User: The site on this HD domain-containing protein is a helical surface where hydrophobic side chains lie among acidic and basic ones. How does a nanobody cover the greasy parts while accommodating both charges?

Target: MCDNELIDEATGYITDLFRGNSDGHDLEHTLRVYRCAMAIASEEECDMEVVALASLLHDADDKKLFDTAENKNARFFLSSRVPDKCERIIEVINCVSYRSNKDSIPSTIEGKIVQDADRLDAIGAIGIARTFMYGGSHGRSIEDTREHFEEKLLLLKDKMNTAAAKKIASSRHEYLLSFLKELEVELS

Starting nanobody: QVQLQESGGGLVQAGGSLKLSCTASGLNIMGYEMGWFRQIARKKREFVASIFGGSIFINYLDSVKGRFIISRDDAKNTLYLQMNSLKPEDTAVYYCAARKPLFPTTKPEDYDYWGQGTQVTVSS

Computed backbone of the complex, before any changes:
Amino acid sequence: MCDNELIDEATGYITDLFRGNSDGHDLEHTLRVYRCAMAIASEEECDMEVVALASLLHDADDKKLFDTAENKNARFFLSSRVPDKCERIIEVINCVSYRSNKDSIPSTIEGKIVQDADRLDAIGAIGIARTFMYGGSHGRSIEDTREHFEEKLLLLKDKMNTAAAKKIASSRHEYLLSFLKELEVELS
Amino acid sequence: QVQLQESGGGLVQAGGSLKLSCTASGLNIMGYEMGWFRQIARKKREFVASIFGGSIFINYLDSVKGRFIISRDDAKNTLYLQMNSLKPEDTAVYYCAARKPLFPTTKPEDYDYWGQGTQVTVSS
Repeated sequence: MCDNELIDEATGYITDLFRGNSDGHDLEHTLRVYRCAMAIASEEECDMEVVALASLLHDADDKKLFDTAENKNARFFLSSRVPDKCERIIEVINCVSYRSNKDSIPSTIEGKIVQDADRLDAIGAIGIARTFMYGGSHGRSIEDTREHFEEKLLLLKDKMNTAAAKKIASSRHEYLLSFLKELEVELS
Repeated sequence: QVQLQESGGGLVQAGGSLKLSCTASGLNIMGYEMGWFRQIARKKREFVASIFGGSIFINYLDSVKGRFIISRDDAKNTLYLQMNSLKPEDTAVYYCAARKPLFPTTKPEDYDYWGQGTQVTVSS
């Protein structure tokens, strides 16, 4: 059972955790993933509390931001508040956030839902914006970034696990194709 | 088969309070953004408040901030609107609504399910 106070506590925790570690992009990403995951979960028979908490905490131990082991930040929140579900939630987080998400298929429906939500944030209008912001900060040219879309991001539509996510991905994929077509014209 | 059923409307004097309830069946409100809208005669439906998850996704119409409190009880699958310091301009039919929480919105056309409405009348 998921209640509003637990979600408020989790949101407050990740807000504090990300403070000073980024310009707000990690929190905004996390909240979009949470909204998307819950929308997908409403179409599935699943534990919505596991989905909610896993999506909110999925980047709590992101190695780009933190030097932690064994999901220390996520466990700090979970172990005293939902001890009976802590290991299930950690398993979902590890399936979604650990290193290579490329070909990994989560073993649980909750993992599938959160993975889909995380991948959906990489495509569509927000995915385009995020990709170019990352590219610019890392010296990647517009052309190199365009190739990244073609090599990796255009494949994500076909990697969705859930029916709801496939529907959302189809729309975002078409938008991305339209953008790339126009960009190709403008670059030639 | 989704049903949203409002209750708690009525007649109240200015400065008074009412608490509206909306019981859902056929969906689990925990996975939805739930909202209250109101319709004043001959106008389009106006956003009043919405809630999804915790307090970070609670939104209010500016004119009701501080007077109205949206809340929900997931165990009872019920949405609430506590309306305090009521004014005659709050007189309207109040509707409960639900949508998938993919993006924030206050537009009635983005809501998928609607209740039948409950009348709130604030006399001066």

Model: The starting design, our first reference, lays binder F52 and F57 against target Y34 and R35, and pairs binder E33 and K100 with target R35 and E43, respectively. All structures and binding outcomes here are computed predictions, not measurements. Numbering is sequential along each chain, without an antibody scheme.

User: Claim: the G54F, F57L design and the reference bind about equally. True or false?

Model: False; it is predicted to bind far worse. In the reference's CDR2, G54 grazes target N4, I7 and D8, while F57 rests against target L31, Y34 and R35. The mutant has no reliable pose. Crowding at 54 or loss of the ring at 57 could be responsible.

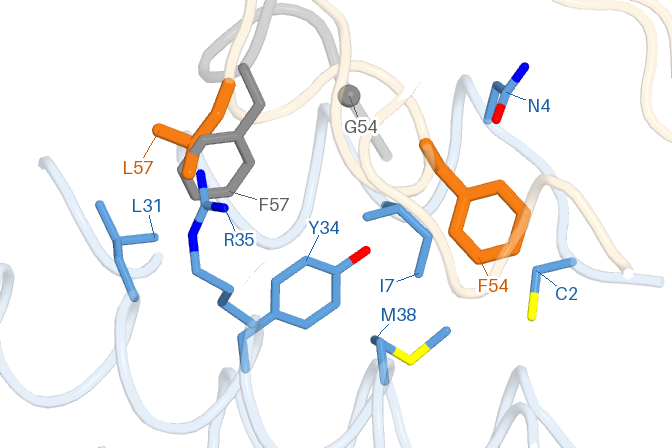
G54F and F57L near target N4, I7, L31, Y34 and R35, with old side chains gray, new ones orange and target residues blue. These views use one predicted model apiece and draw its polar contacts as dashes; some don't hold up in repeat predictions, and the text doesn't count them.

User: Is the G31L, I56K design a poorer binder than the reference?

Model: Yes, a far poorer one in the prediction. G31 in CDR1 skims target M38, S42 and M48, and I56 in CDR2 leans on target T11. Leucine may not fit, but the mutant cannot be placed confidently, and the lysine may also contribute.

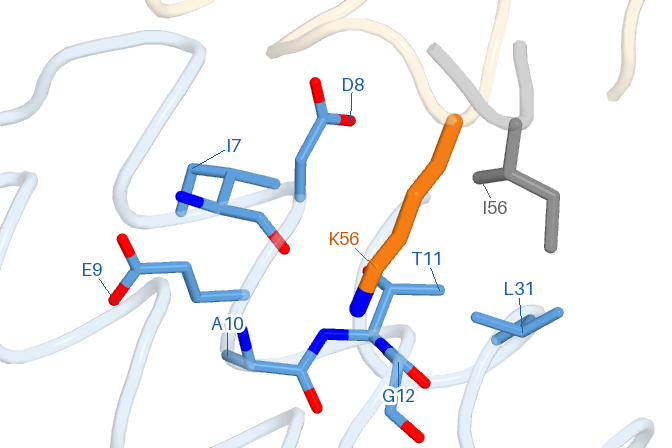
I56K laid onto the earlier design's pose, near target D8, T11 and L31.

User: Real talk, is S55R with I56R bad news for binding?

Model: No, good news: predicted binding rises, and this becomes the reference. Binder S55 hydrogen-bonds to target D8; R55 keeps the backbone bond and adds packing and a salt bridge. Binder R56 retains contact with target T11 and reaches L31. At target R35, binder P104 gains contact while F103 loses a backbone hydrogen bond. Long, positive side chains plausibly suit this partly acidic patch, though neither mutation can take sole credit.

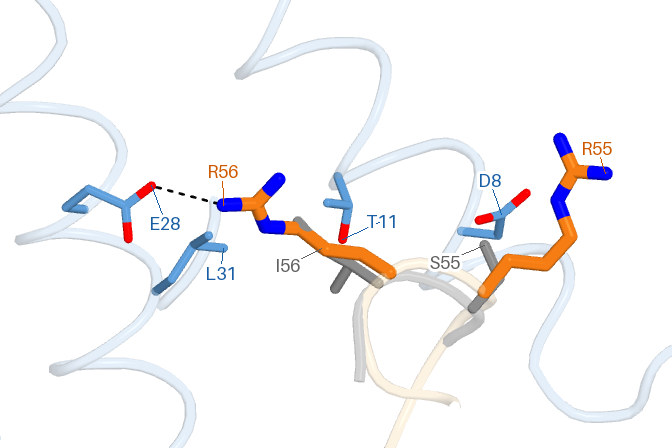
S55R and I56R with target D8, T11, E28 and L31.

User: Would the nanobody bind better or worse after R55E?

Model: Worse, according to the prediction. The backbone hydrogen bond to target D8 survives, but the salt bridge gives way to two neighboring negative charges, which probably repel. R55 stays.

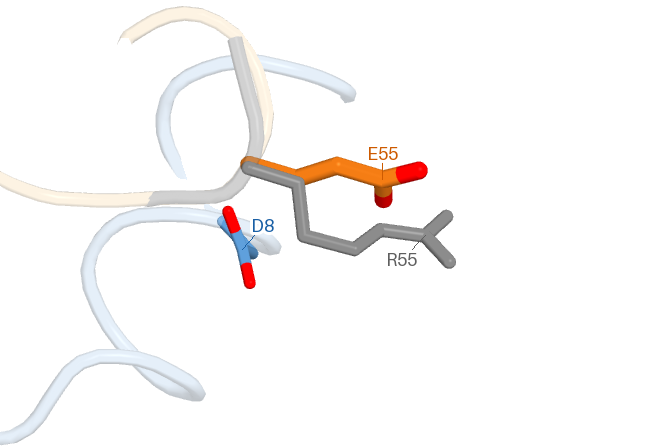
R55E beside target D8.

User: State how P101T alters the interaction.

Model: The predicted interaction is greatly diminished. P101 in CDR3 makes a backbone hydrogen bond to target R35 and sits against M38 and A39. With threonine, no dependable pose emerges. Proline's ring may hold the loop in a shape that fits this helix.

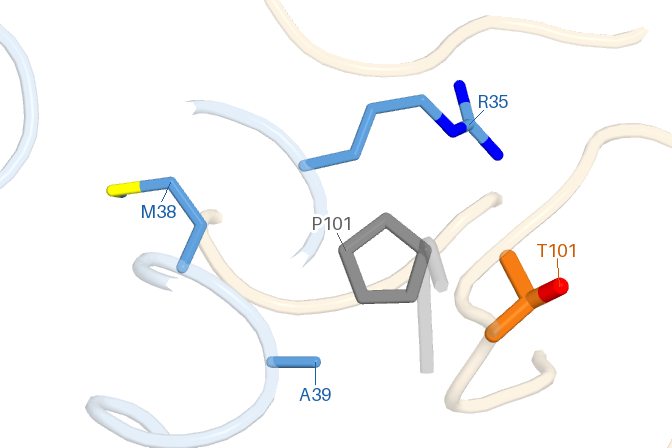
P101T with target R35, M38 and A39.

User: Should I expect R99Q to boost binding?

Model: Yes, a boost is predicted, and Q99 joins the reference. R99 in CDR3 puts a positive charge near target R35, whereas neutral glutamine makes no lasting target contact. Relief of repulsion is the likely benefit, even though binder K100 loses its packing against target E43.

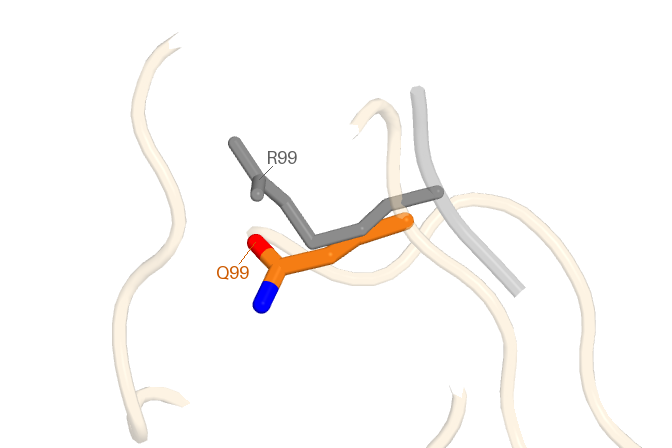
R99Q, with no target residue close enough to be drawn.

User: Claim: G31L with Y32N leaves binding about the same. True or false?

Model: False; expected binding is far worse. In the reference's CDR1, G31 lies just within reach of target M38, S42 and M48, and Y32 covers S42. The mutant finds no convincing placement. Both designs containing G31L fare badly, suggesting limited room, but each carries a second mutation.

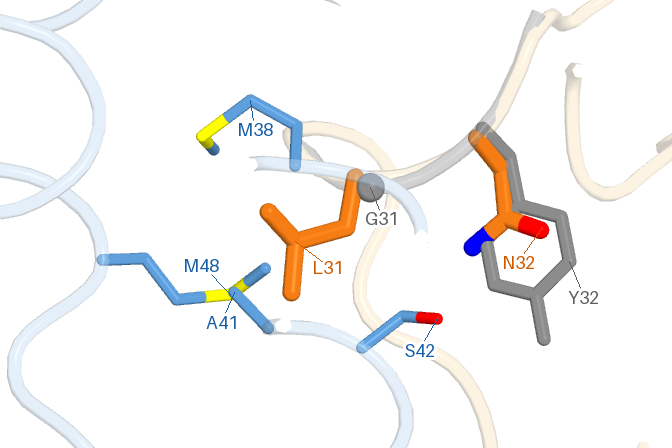
G31L and Y32N laid onto the earlier design's pose, near target M38, A41, S42 and M48.

User: Is the M30I, R56I design a poorer binder than the reference?

Model: Yes, it is predicted to be much poorer. M30 in CDR1 spans target M38 and M48; the shorter, branched isoleucine reaches only M48, which also loses contact with binder N28. Binder 56 goes from resting on target T11 to merely brushing T11 and L31. Looser packing in either loop could explain the drop.

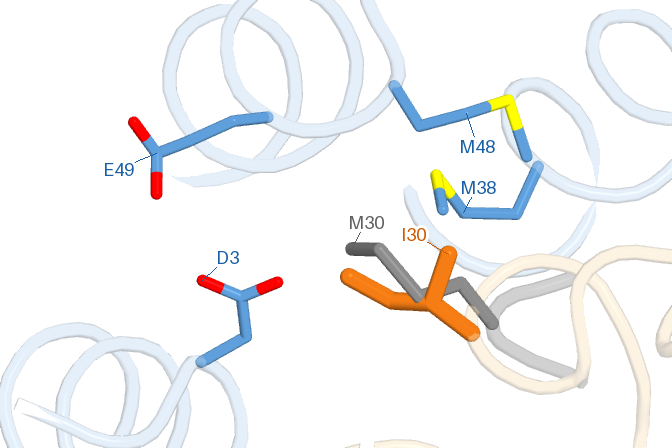
M30I with target D3, M38, M48 and E49.

User: Frankly, is G53D bad news for binding?

Model: Yes, predicted binding suffers badly. G53 in CDR2 lightly touches target N4, I7 and Y34, and the aspartate design has no trustworthy pose. The turn may need glycine's small size or backbone freedom.

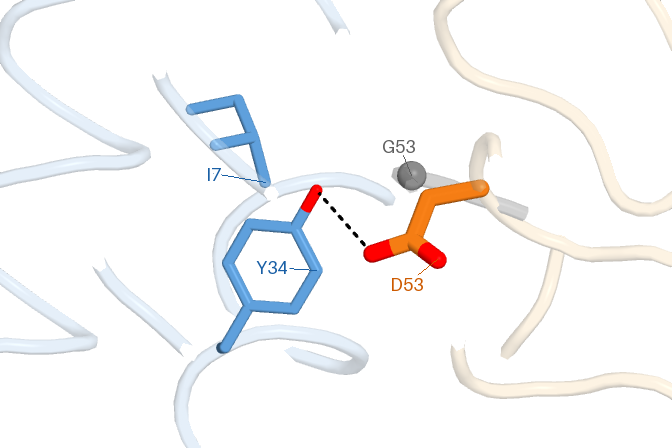
G53D with target I7 and Y34.

User: Would binding be better or worse after R55S?

Model: Neither, it is expected to be similar, and the reference keeps R55. Serine preserves the backbone bond to target D8 and replaces the salt bridge with a hydrogen bond, while framework R72 gains packing against target N4. The salt bridge therefore looks dispensable, which points to R56 as the likelier source of the earlier paired gain.

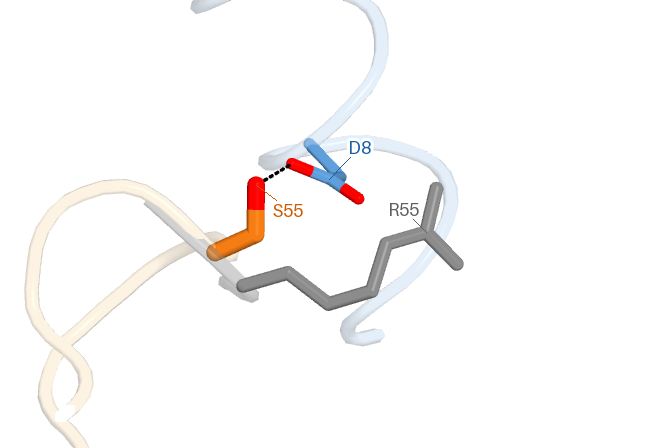
R55S beside target D8.

User: State how G54V with L102E alters the interaction.

Model: It is sharply diminished in the prediction, with no credible pose. Binder G54 lies near target N4, I7 and D8, where valine may be too bulky. L102 in CDR3 nestles against target C36 and I168, a nonpolar patch that would poorly compensate glutamate for shedding water. Either mutation could be responsible.

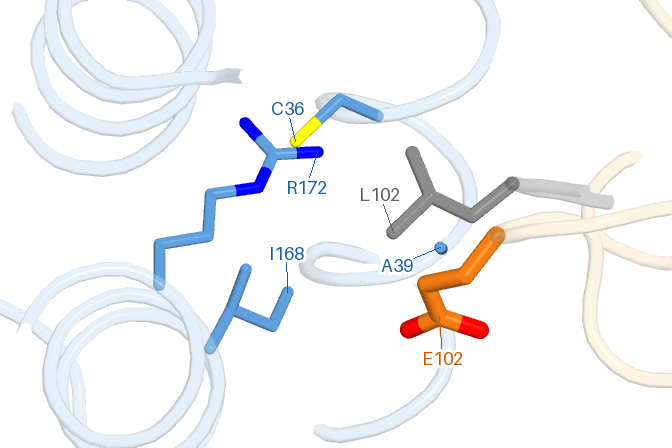
L102E laid onto the earlier design's pose, near target C36, A39, I168 and R172.

User: Should I expect P101T to boost binding now that the reference carries Q99?

Model: No, expect a steep decline. This time there is a pose: binder T101 keeps the backbone bond to target R35 but loses proline's contact with A39. Binder P104 also leaves R35. Added packing by binder R72 and K100, on target N4 and E43, apparently cannot compensate. Proline is favored in both backgrounds.

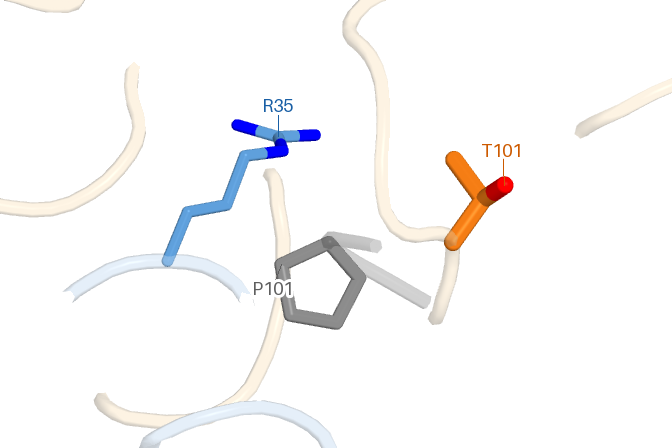
P101T beside target R35, with the old binder laid onto the new pose.

User: Claim: the G53L, R55M design and the reference bind about equally. True or false?

Model: False; its modelled binding is far worse. Binder L53 gains packing against target N4 and I7 and a backbone bond to Y34, while M55 touches target D8 without the former backbone bond or salt bridge. Other contacts appear, including binder R56 with target T15, but binder N28 and L102 lose target M48 and I168, respectively. The contacts alone do not explain so large a drop; leucine may shift the nanobody's seating.

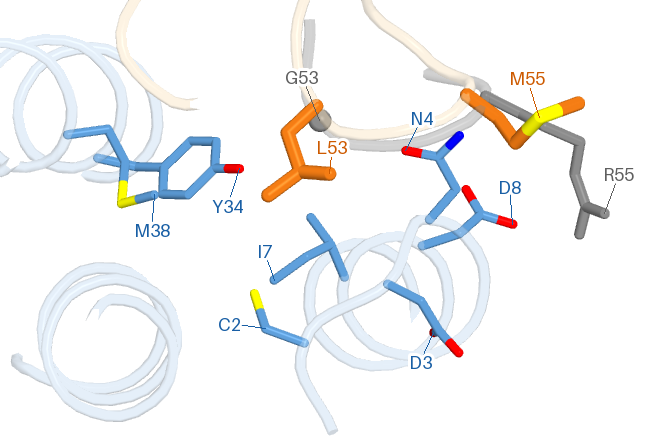
G53L and R55M with target N4, I7, D8 and Y34.

User: Is the I58T, L102Y design a poorer binder than the reference?

Model: No, it is predicted to bind better, and both mutations carry forward. Binder Y102 keeps leucine's contacts with target C36 and I168 and adds A39, so its ring may fill that patch more fully. Position 58 in CDR2 has no persistent target contact before or after, but an indirect contribution remains possible.

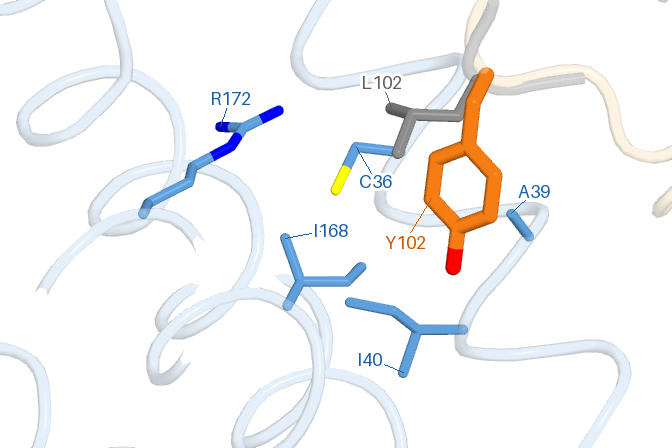
L102Y with target C36, A39, I40, I168 and R172.

User: Real talk, is F52L with Y102L bad news?

Model: Yes, computed binding falls heavily, so the reference stands. Binder F52 covers target Y34, R35 and M38, whereas L52 retains only R35. Binder L102 gives up target A39, and the hydrogen bonds from binder K100 and P101 to target S42 and R35 disappear. Both rings may matter, but their effects are not separated.

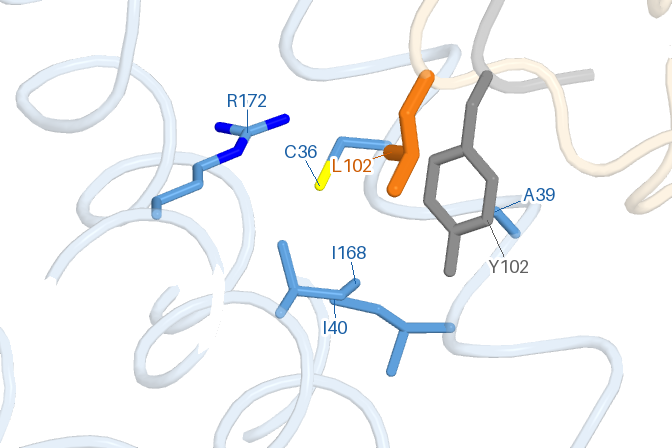
Y102L with target C36, A39, I40, I168 and R172.

User: Which design is best overall?

Model: The one carrying S55R, I56R, I58T, R99Q and L102Y. It is predicted to bind far better than the start, with moderate confidence in the modelled interface.

Final nanobody: QVQLQESGGGLVQAGGSLKLSCTASGLNIMGYEMGWFRQIARKKREFVASIFGGRRFTNYLDSVKGRFIISRDDAKNTLYLQMNSLKPEDTAVYYCAAQKPYFPTTKPEDYDYWGQGTQVTVSS

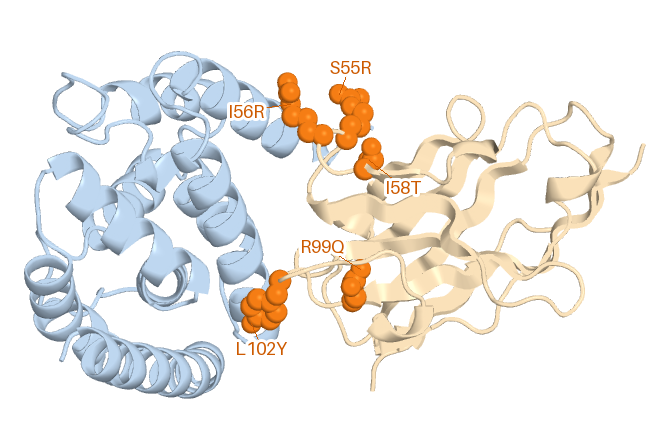
The whole final complex, with the target pale blue, the binder pale orange and side chains that differ from the start as orange spheres.

User: What does this target want from a binder?

Model: The predictions favor broad packing across its helices: binder F52 and F57 around target Y34, M30 across target M38 and M48, and Y102 against target C36, A39 and I168. Those preferences come from paired mutations, whereas the preference for proline over threonine at binder 101 stands on its own.

They also favor matched polar groups: serine or arginine at binder 55 bonding to target D8, probably arginine at 56 reaching D8 and T11, and neutral glutamine instead of arginine at 99. Binder E33 and K100 retain salt bridges to target R35 and E43, though neither is varied.

They disfavor like charges facing target D8 or R35, and possibly an acid at binder 102. Keeping binder glycines 31, 53 and 54 looks prudent: only 53 is mutated alone, but every design that replaces one is predicted to bind far worse.